# Changes to a nanobody against a bacterial SHSP domain-containing protein

The target was a bacterial SHSP domain-containing protein: MNELSIEKRKLAAELCSCVDDEKSSIHLEFTIPGVKKEDIDLKLNNDGFSLKAEKNDAEYVSTGTFCCPVEIEKTEANYENGLLLINIPLKDPWENAYNVTIH

The starting binder was this nanobody, numbered straight along its chain: QVQLVESGGGSVQPGESLRLSCQASGRSIIVLAIAWYRQAPGKQRELVARIRNPGNTEYGDSAWGRFTISRDNTRNTVYLQMTSLNVEDTAVYYCNGDLMVKVPGDEAADYWGRGTQVTVSS

This is the structural model for those sequences.
């Protein structure tokens, strides 16, 4: 069916976002009912996120950007009952700063 | 749509303190990075302080050690506590807000208040 295949319908994943003051992190909540965990493709980089999540004849898609530095390697994601919960810690701007030698 | 309103400006003498407030409406301040900028006559606008959450603040060179930025989520307000003011702190102070996470359809531009005047003179 490749030459006759119909592109899956693109569905917008509902997103709620907030900052968790106690954890100093960005919290993302995606509502993607009917998606199996193994069919979730979530990617992060320093600039933002990309979500693709397939089900049957449809695919949820969502992208977004961060306004501030994040700790992508410490991100946690949990999925249950169509709800994907992601916690992305904020990076201290001066953490691991390079000390410039002045001659 | 976010609206930012500054208050607390005024005239003071060198060495005195002043507390500026920036009240946000339209969105909760917990989804915004809120900053104070200032601009003296004939000078470029410069960052004074920014807060993303209580554990994530940054300060411009002119504010280091003298100013403290904080926020009150229940009042949807960010404060700038300024101490040890001197004549060089005379400027219009602007509140700025930017969404922490942006998706397609969000405004590309950040939000600005109208500014509040701070004058330090003997």
């Amino acid at each position: 069916m490749n030459e006759l295949s119909i592109e899956k319908r693109k569905l917008a994943a509902e997103l709620c976002s907030c900052v968790d003051d106690e954890k100093s992190s960005i919290h993302l909540e995606f509502t993607i009912p009917g998606v199996k965990k193994e069919d979730i493709d979530l990617k992060l980089n320093n600039d933002g996120f990309s979500l693709k999540a397939e089900k049957n004849d449809a695919e949820y898609v969502s992208t977004g950007t961060f306004c501030c530095p994040v700790e992508i390697e410490k991100t946690e994601a949990n999925y249950e009952n169509g709800l994907l919960l992601i916690n992305i810690p904020l990076k201290d701007p001066w953490e691991n700063a390079y000390n410039v030698t002045i001659h | 749509q976010v609206q930012l309103v500054e208050s607390g400006g005024g005239s003071v003498q060198p060495g005195e303190s002043l507390r500026l407030s920036c009240q946000a409406s339209g969105r909760s301040i917990i989804v915004l990075a809120i900053a104070w900028y200032r601009q003296a006559p004939g000078k470029q606008r410069e960052l004074v302080a920014r807060i993303r959450n209580p554990g994530n603040t940054e300060y411009g060179d002119s504010a280091w050690g003298r100013f403290t930025i904080s926020r009150d989520n229940t009042r949807n307000t960010v404060y700038l506590q300024m101490t040890s003011l001197n004549v060089e702190d005379t400027a219009v102070y602007y509140c700025n807000g930017d969404l922490m996470v942006k998706v397609p359809g969000d405004e590309a531009a950040d939000y600005w208040g109208r500014g509040t005047q701070v004058t330090v003179s003997s």

Every structure and binding effect described here came from computational prediction, and none was measured.

1. We began with E to T at position 58, in the binder's CDR2, a change that was expected to leave affinity intact. Neither side chain held a steady contact with the target, so the lost negative charge probably had little to do at the interface. The starting design remained the current lead.

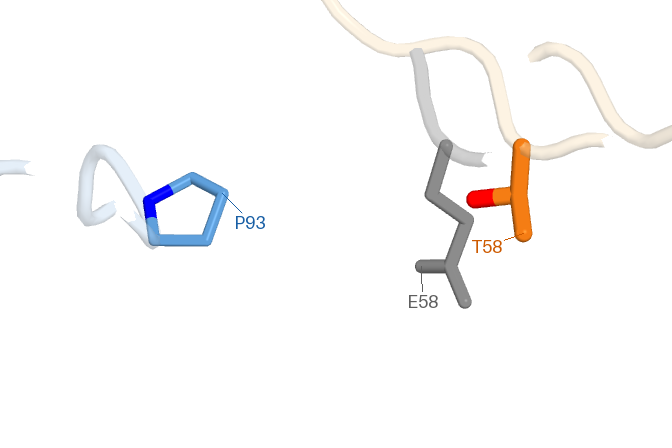
E to T at binder position 58 near target P93, with the old side chain gray, the new one orange and the target blue. Dashes in these pictures mark polar contacts in a single prediction; the text follows the consensus of the predictions, so the two can differ.

2. Should the binder carry V to T at position 31, in CDR1, the prediction was that affinity would hold steady. Valine grazed target S17, and the similarly sized threonine grazed S17 and C18. Elsewhere, binder M100 stopped resting against target C68, at no apparent cost. The change was not kept.

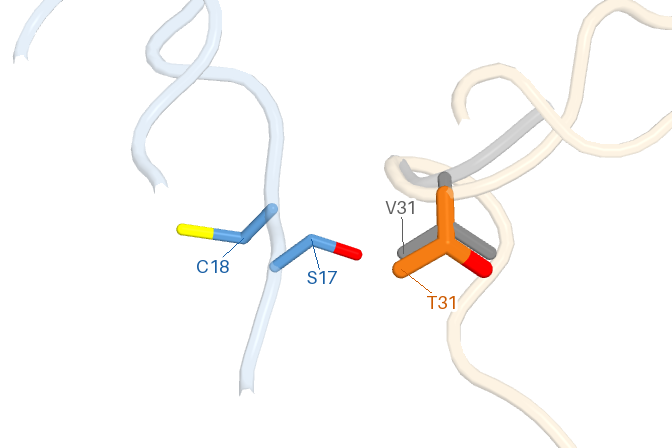
V to T at binder position 31, beside target S17 and C18.

3. With V to I at position 103, in CDR3, the binder was predicted to bind equally well. Both residues only brushed target L15, F49, T63 and G64. The extra carbon brought no firmer packing, and the current lead kept its valine.

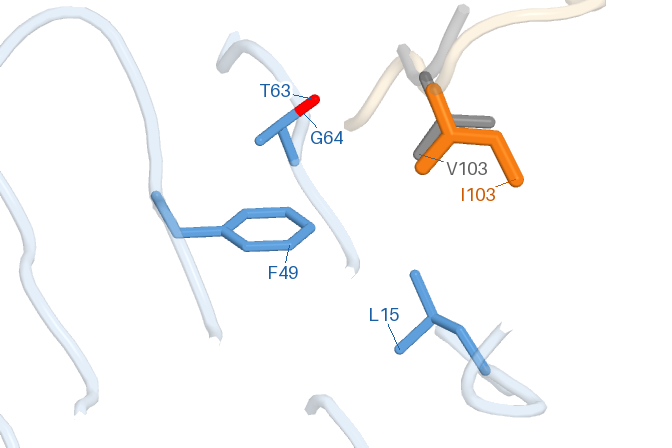
V to I at binder position 103, with target L15, F49, T63 and G64.

4. Taken alone, V to S at position 101 gave a candidate that, by the prediction, might well bind less tightly than the current lead. This CDR3 valine lay against target I26 and L28, both hydrophobic. The candidate could not be placed reliably on the target, but a small polar serine was plausibly a poor partner for that greasy patch. Valine stayed.

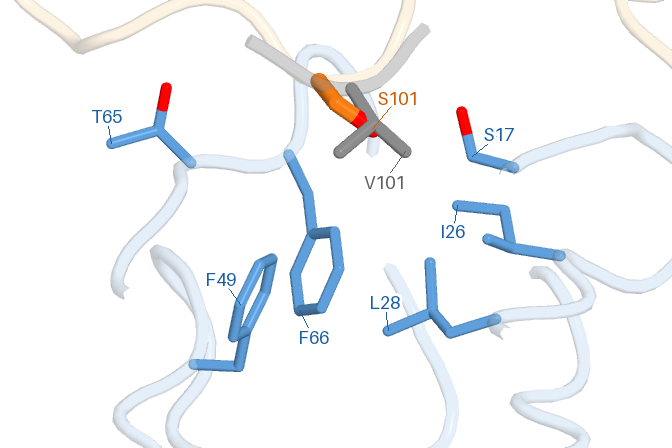
V to S at binder position 101, laid onto the earlier design's pose, with target S17, I26, L28, F49, T65 and F66.

5. As for L to F at position 99, in CDR3, the binder ended up with worse predicted binding. Leucine had only skimmed target C67, and the new complex was too uncertain to read. The contacts did not explain the loss, and the change was dropped.

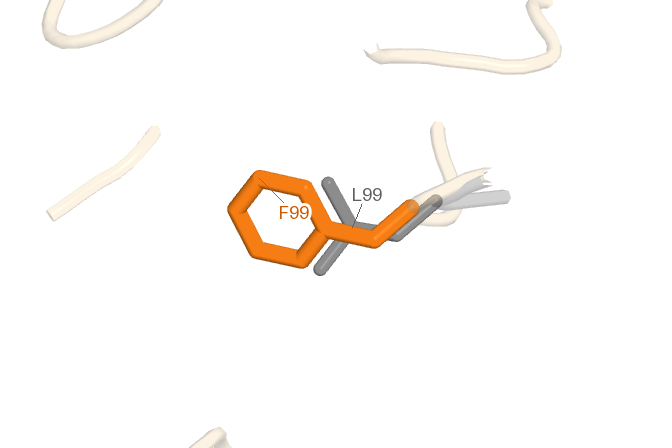
L to F at binder position 99, with no target residue near enough to be drawn.

6. Introducing N to L at position 53, in CDR2, gave no shift in predicted binding. Asparagine had sat against target V19, D21 and S24 and hydrogen-bonded to S24. A leucine side chain cannot make that bond, which hinted that it was dispensable, although the candidate's uncertain placement left this in doubt. The current lead stood.

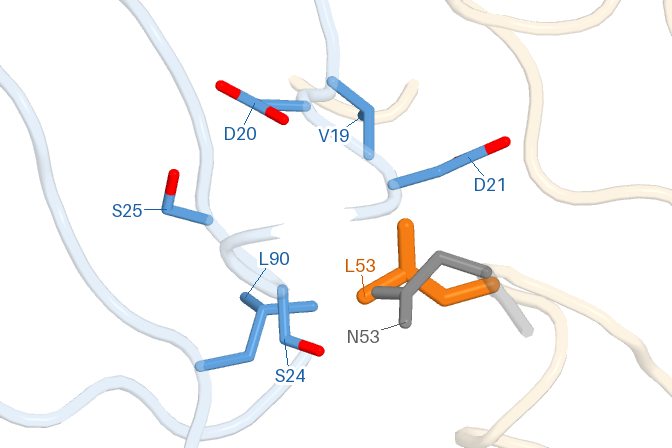
N to L at binder position 53, with target V19, D21, S24 and their neighbours.

7. V to F at position 31 and M to R at position 100, made together, were expected to lower affinity. Binder V31 had scarcely reached the target, whereas M100, in CDR3, nestled against target V19, C67, C68 and L90 and shared a backbone hydrogen bond with C67. No dependable complex emerged. A charge on that largely nonpolar surface or extra bulk at position 31 could have been responsible, and neither change was kept.

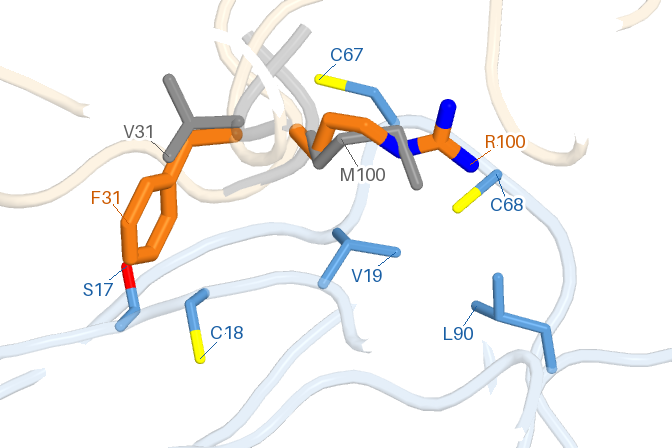
V to F at binder position 31 and M to R at position 100, with target S17, C18, V19, C67, C68 and L90.

8. Should the binder carry D to L at position 98, in CDR3, its affinity was predicted to fall. Aspartate had made only glancing contact with target C67, and the candidate's position on the target was unresolved. Perhaps the aspartate helped shape the loop, but the contacts offered no explanation. It stayed in place.

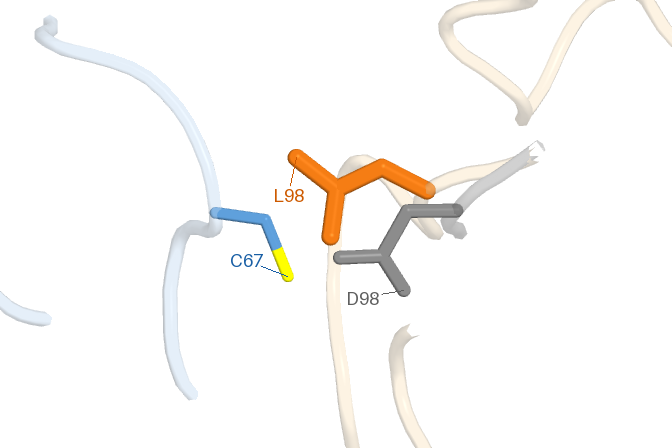
D to L at binder position 98, beside target C67.

9. With P to L at position 54 and N to W at position 56, both in CDR2, the binder was predicted to bind worse. Proline had leaned on target D21, while asparagine lightly touched S24, L90 and K91. Without a trustworthy structure or separate changes, we could not tell the loss of a rigid proline from the arrival of a bulky tryptophan. Both changes were discarded.

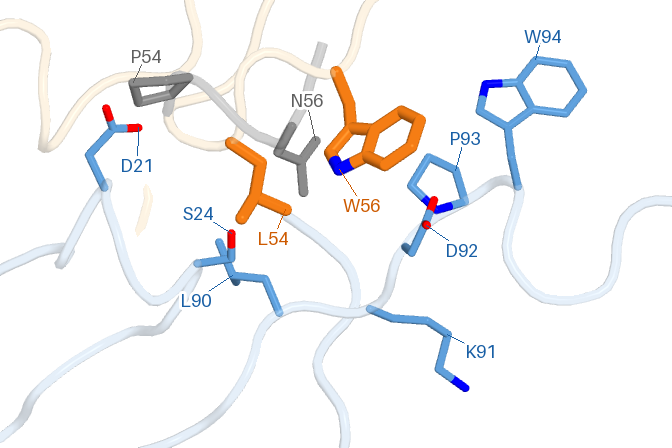
P to L at binder position 54 and N to W at position 56, with target D21, S24 and L90 through W94.

10. On its own, N to I at position 56 gave a candidate that might well bind less tightly than the current lead, according to the prediction. It had no reliable placement. Although asparagine merely grazed target S24, L90 and K91, its polar amide may have suited that edge better than a branched hydrocarbon, and it was retained.

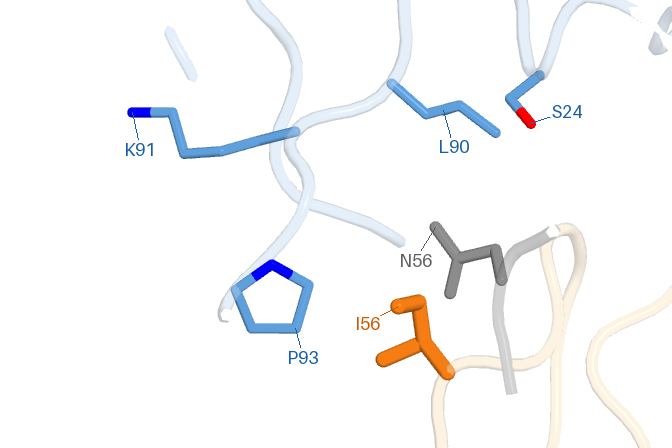
N to I at binder position 56, with target S24, L90, K91 and P93.

11. As for R to G at position 52, in CDR2, computed binding ended up worse. Arginine had rested against target C68. The new arrangement was uncertain, but glycine has no side chain to supply that packing and may also have loosened the loop. The current lead was unchanged.

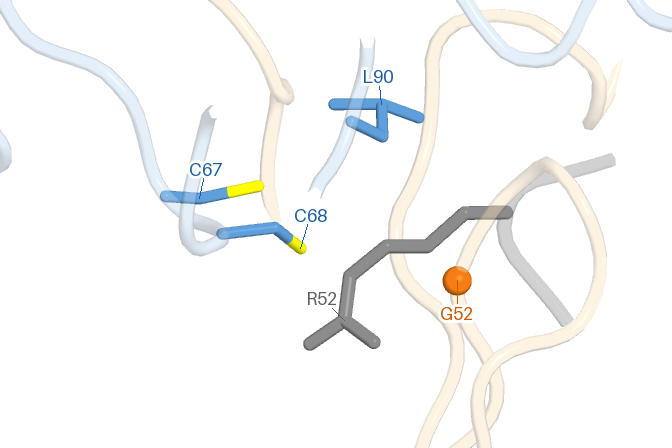
R to G at binder position 52, with target C67, C68 and L90.

12. Introducing M to Y at position 100 brought an improvement in predicted binding. Tyrosine kept the packing against target V19, C67 and C68 and the backbone hydrogen bond with C67, while giving up L90. Meanwhile, binder I30 in CDR1 gained packing against target C18 and a backbone hydrogen bond with V19. The broad aromatic ring may have seated the binder on this nonpolar surface in a way that let CDR1 engage. This candidate became the current lead.

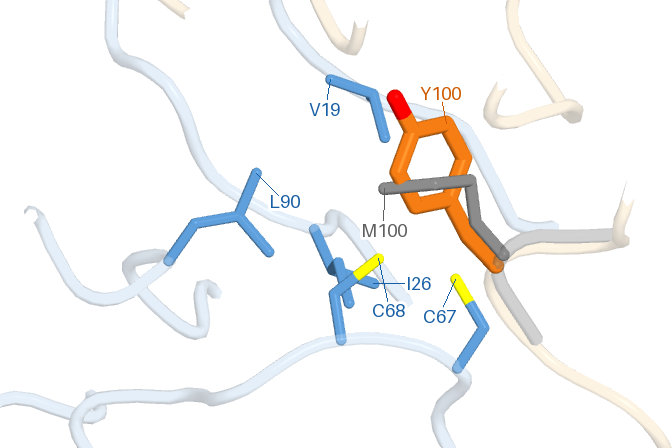
M to Y at binder position 100, with target V19, I26, C67, C68 and L90.

13. V to L at position 31 was expected to lower affinity relative to that new lead. Valine had just brushed target S17, and the leucine candidate could not be positioned with confidence. Since threonine had been tolerated and phenylalanine belonged to a losing pair, a compact side chain seemed to suit this spot. Valine was kept.

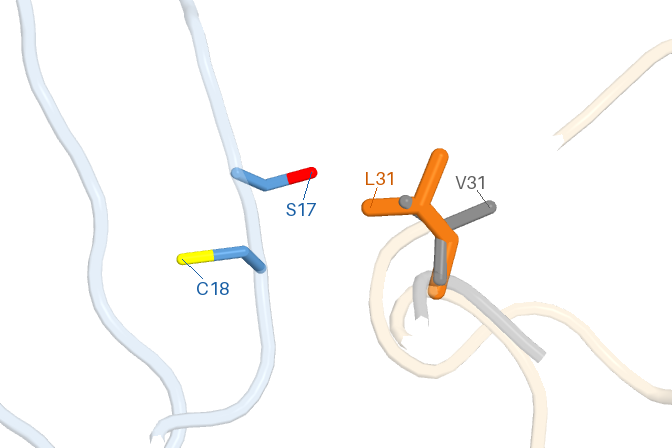
V to L at binder position 31, beside target S17 and C18.

14. Should the binder carry Y to S at position 100 and K to R at position 102, its affinity was predicted to fall steeply. Tyrosine had covered target V19, C67 and C68, and the two CDR3 residues had made backbone hydrogen bonds with target C67 and T65, respectively. The new complex was unresolved. Losing the ring was a plausible cause, but arginine's share could not be separated out, and neither change went forward.

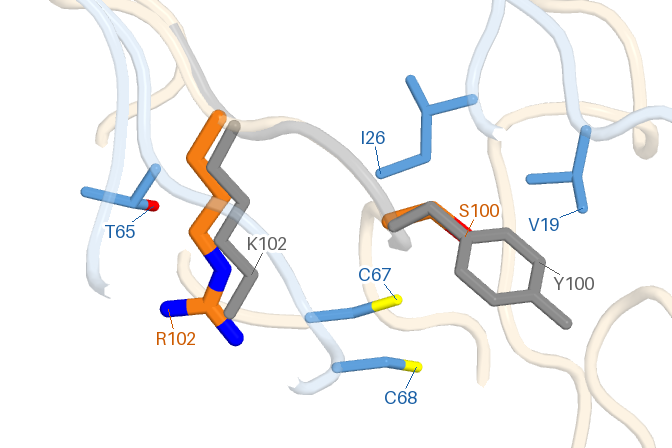
Y to S at binder position 100 and K to R at position 102, with target V19, I26, T65, C67 and C68.

15. With T to I at position 57 and V to T at position 103, the binder was predicted to bind better. Position 57, in CDR2, had no steady target contact before or after. Threonine at 103 still skimmed target L15, T63 and G64, but no longer F49. These contacts did not account for the gain, and neither change could claim it alone. Both entered the current lead.

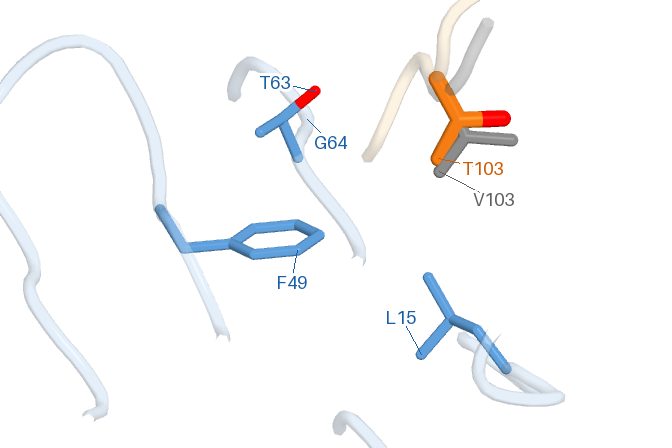
V to T at binder position 103, with target L15, F49, T63 and G64.

16. Taken alone, N to R at position 56 might well loosen binding, the prediction suggested. In the current lead, asparagine now hydrogen-bonded to the backbone of target K91. Arginine bonded to the backbones of both L90 and K91 and lay along L90, K91 and D92, but binder Y100 lost its packing against target I26. Added contact at the edge may thus have come at the expense of more valuable hydrophobic packing. Asparagine stayed.

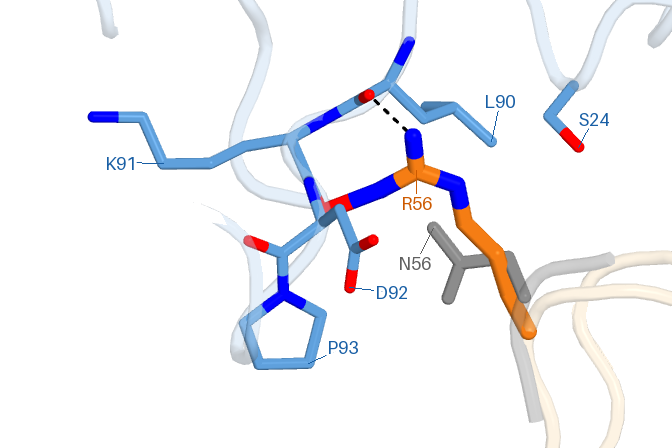
N to R at binder position 56, with target S24 and L90 through P93.

17. As for N to G at position 53 together with Y to N at position 100, the binder ended up binding worse in the model. Glycine lost the hydrogen bond and packing with target S24 and only grazed V19. Asparagine at 100 held on to target V19 and C67, including the backbone bond, but let go of I26 and C68. Binder V101 picked up I26, apparently too little to compensate. Either change could have done the damage, and both were dropped.

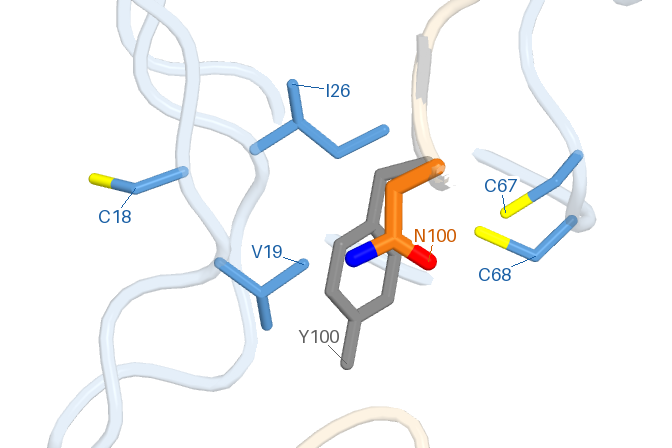
Y to N at binder position 100, with target C18, V19, I26, C67 and C68.

18. Introducing N to S at position 53 produced a large improvement in predicted binding. Like asparagine, serine sat against target S24 and hydrogen-bonded to it, while elsewhere binder V101 lost its packing with target F66. The shorter side chain may have made the bond more comfortably, but the contacts did not explain a gain of this size. The candidate became the current lead.

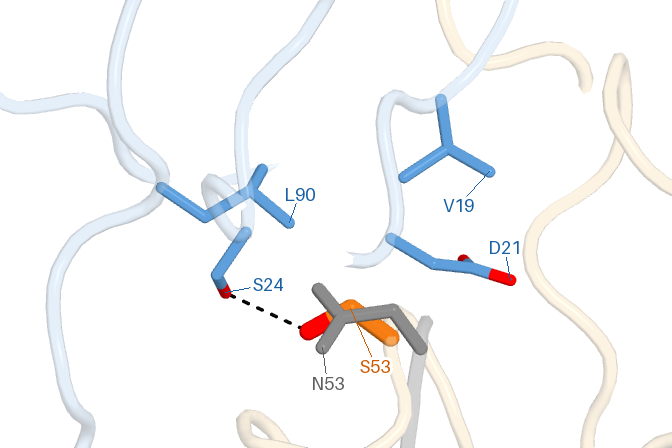
N to S at binder position 53, with target V19, D21, S24 and L90.

19. L to H at position 99 was expected to lower affinity. Both residues only brushed target C67, and binder I30 even gained packing against target V19, so the contacts gave no clear reason. Phenylalanine had also fared worse here, suggesting that rings suited this part of the loop less well than leucine. The change was not kept.

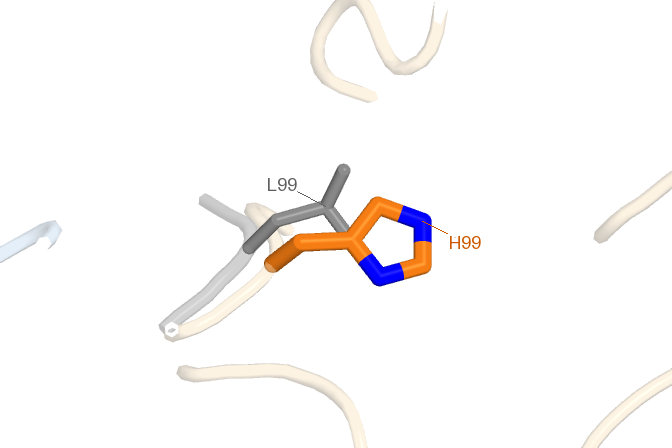
L to H at binder position 99, with no target residue close enough to show.

The best design overall carried N to S at position 53, T to I at position 57, M to Y at position 100 and V to T at position 103. It was predicted to bind far better than the start, with a confidently modelled interface.

Its sequence was: QVQLVESGGGSVQPGESLRLSCQASGRSIIVLAIAWYRQAPGKQRELVARIRSPGNIEYGDSAWGRFTISRDNTRNTVYLQMTSLNVEDTAVYYCNGDLYVKTPGDEAADYWGRGTQVTVSS

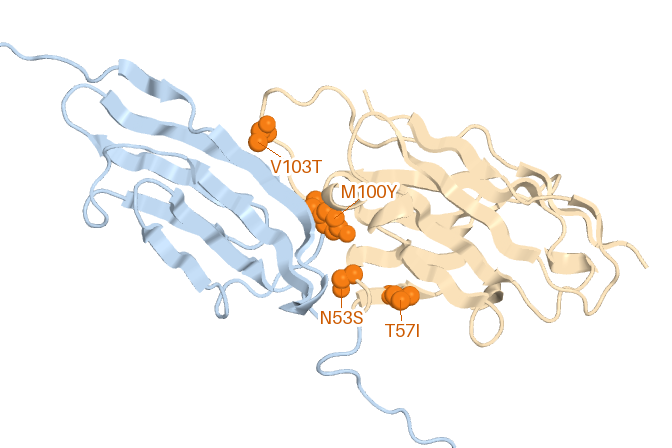
The whole final complex, with the target pale blue, the binder pale orange and the side chains that differ from the start as orange spheres.

So what did this target want from a binder? The predictions favored a CDR3 that combined backbone hydrogen bonds with nonpolar packing. Binder Y100 laid its aromatic side chain against target V19, I26 and C67, and the backbones of Y100 and K102 bonded to target C67 and T65. Beside them, the hydrophobic binder V101 finished against target S17 and F49, and binder D98 against target C67. In CDR1, I30 added packing with target C18 and a backbone bond to V19.

Around that core, the predictions favored modest polar side chains: serine at binder position 53 for target S24, and asparagine at 56 for the backbone of target K91. Binder R52 rested on target C68, while target D21 was held by packing from binder P54, a salt bridge from framework R71 and a hydrogen bond from framework N73, though those framework residues were never varied. Binder I57 and T103 were favored as a pair, for reasons that remained unclear.

The predictions argued against serine at binder position 101, glycine at 52, leucine at 98, rings at 99 and bulkier side chains at 31 or 56. Small polar or charged residues at 100 also looked unfavorable, though they appeared only in paired changes. And as arginine at 56 showed, more contact at one position did not guarantee better predicted binding.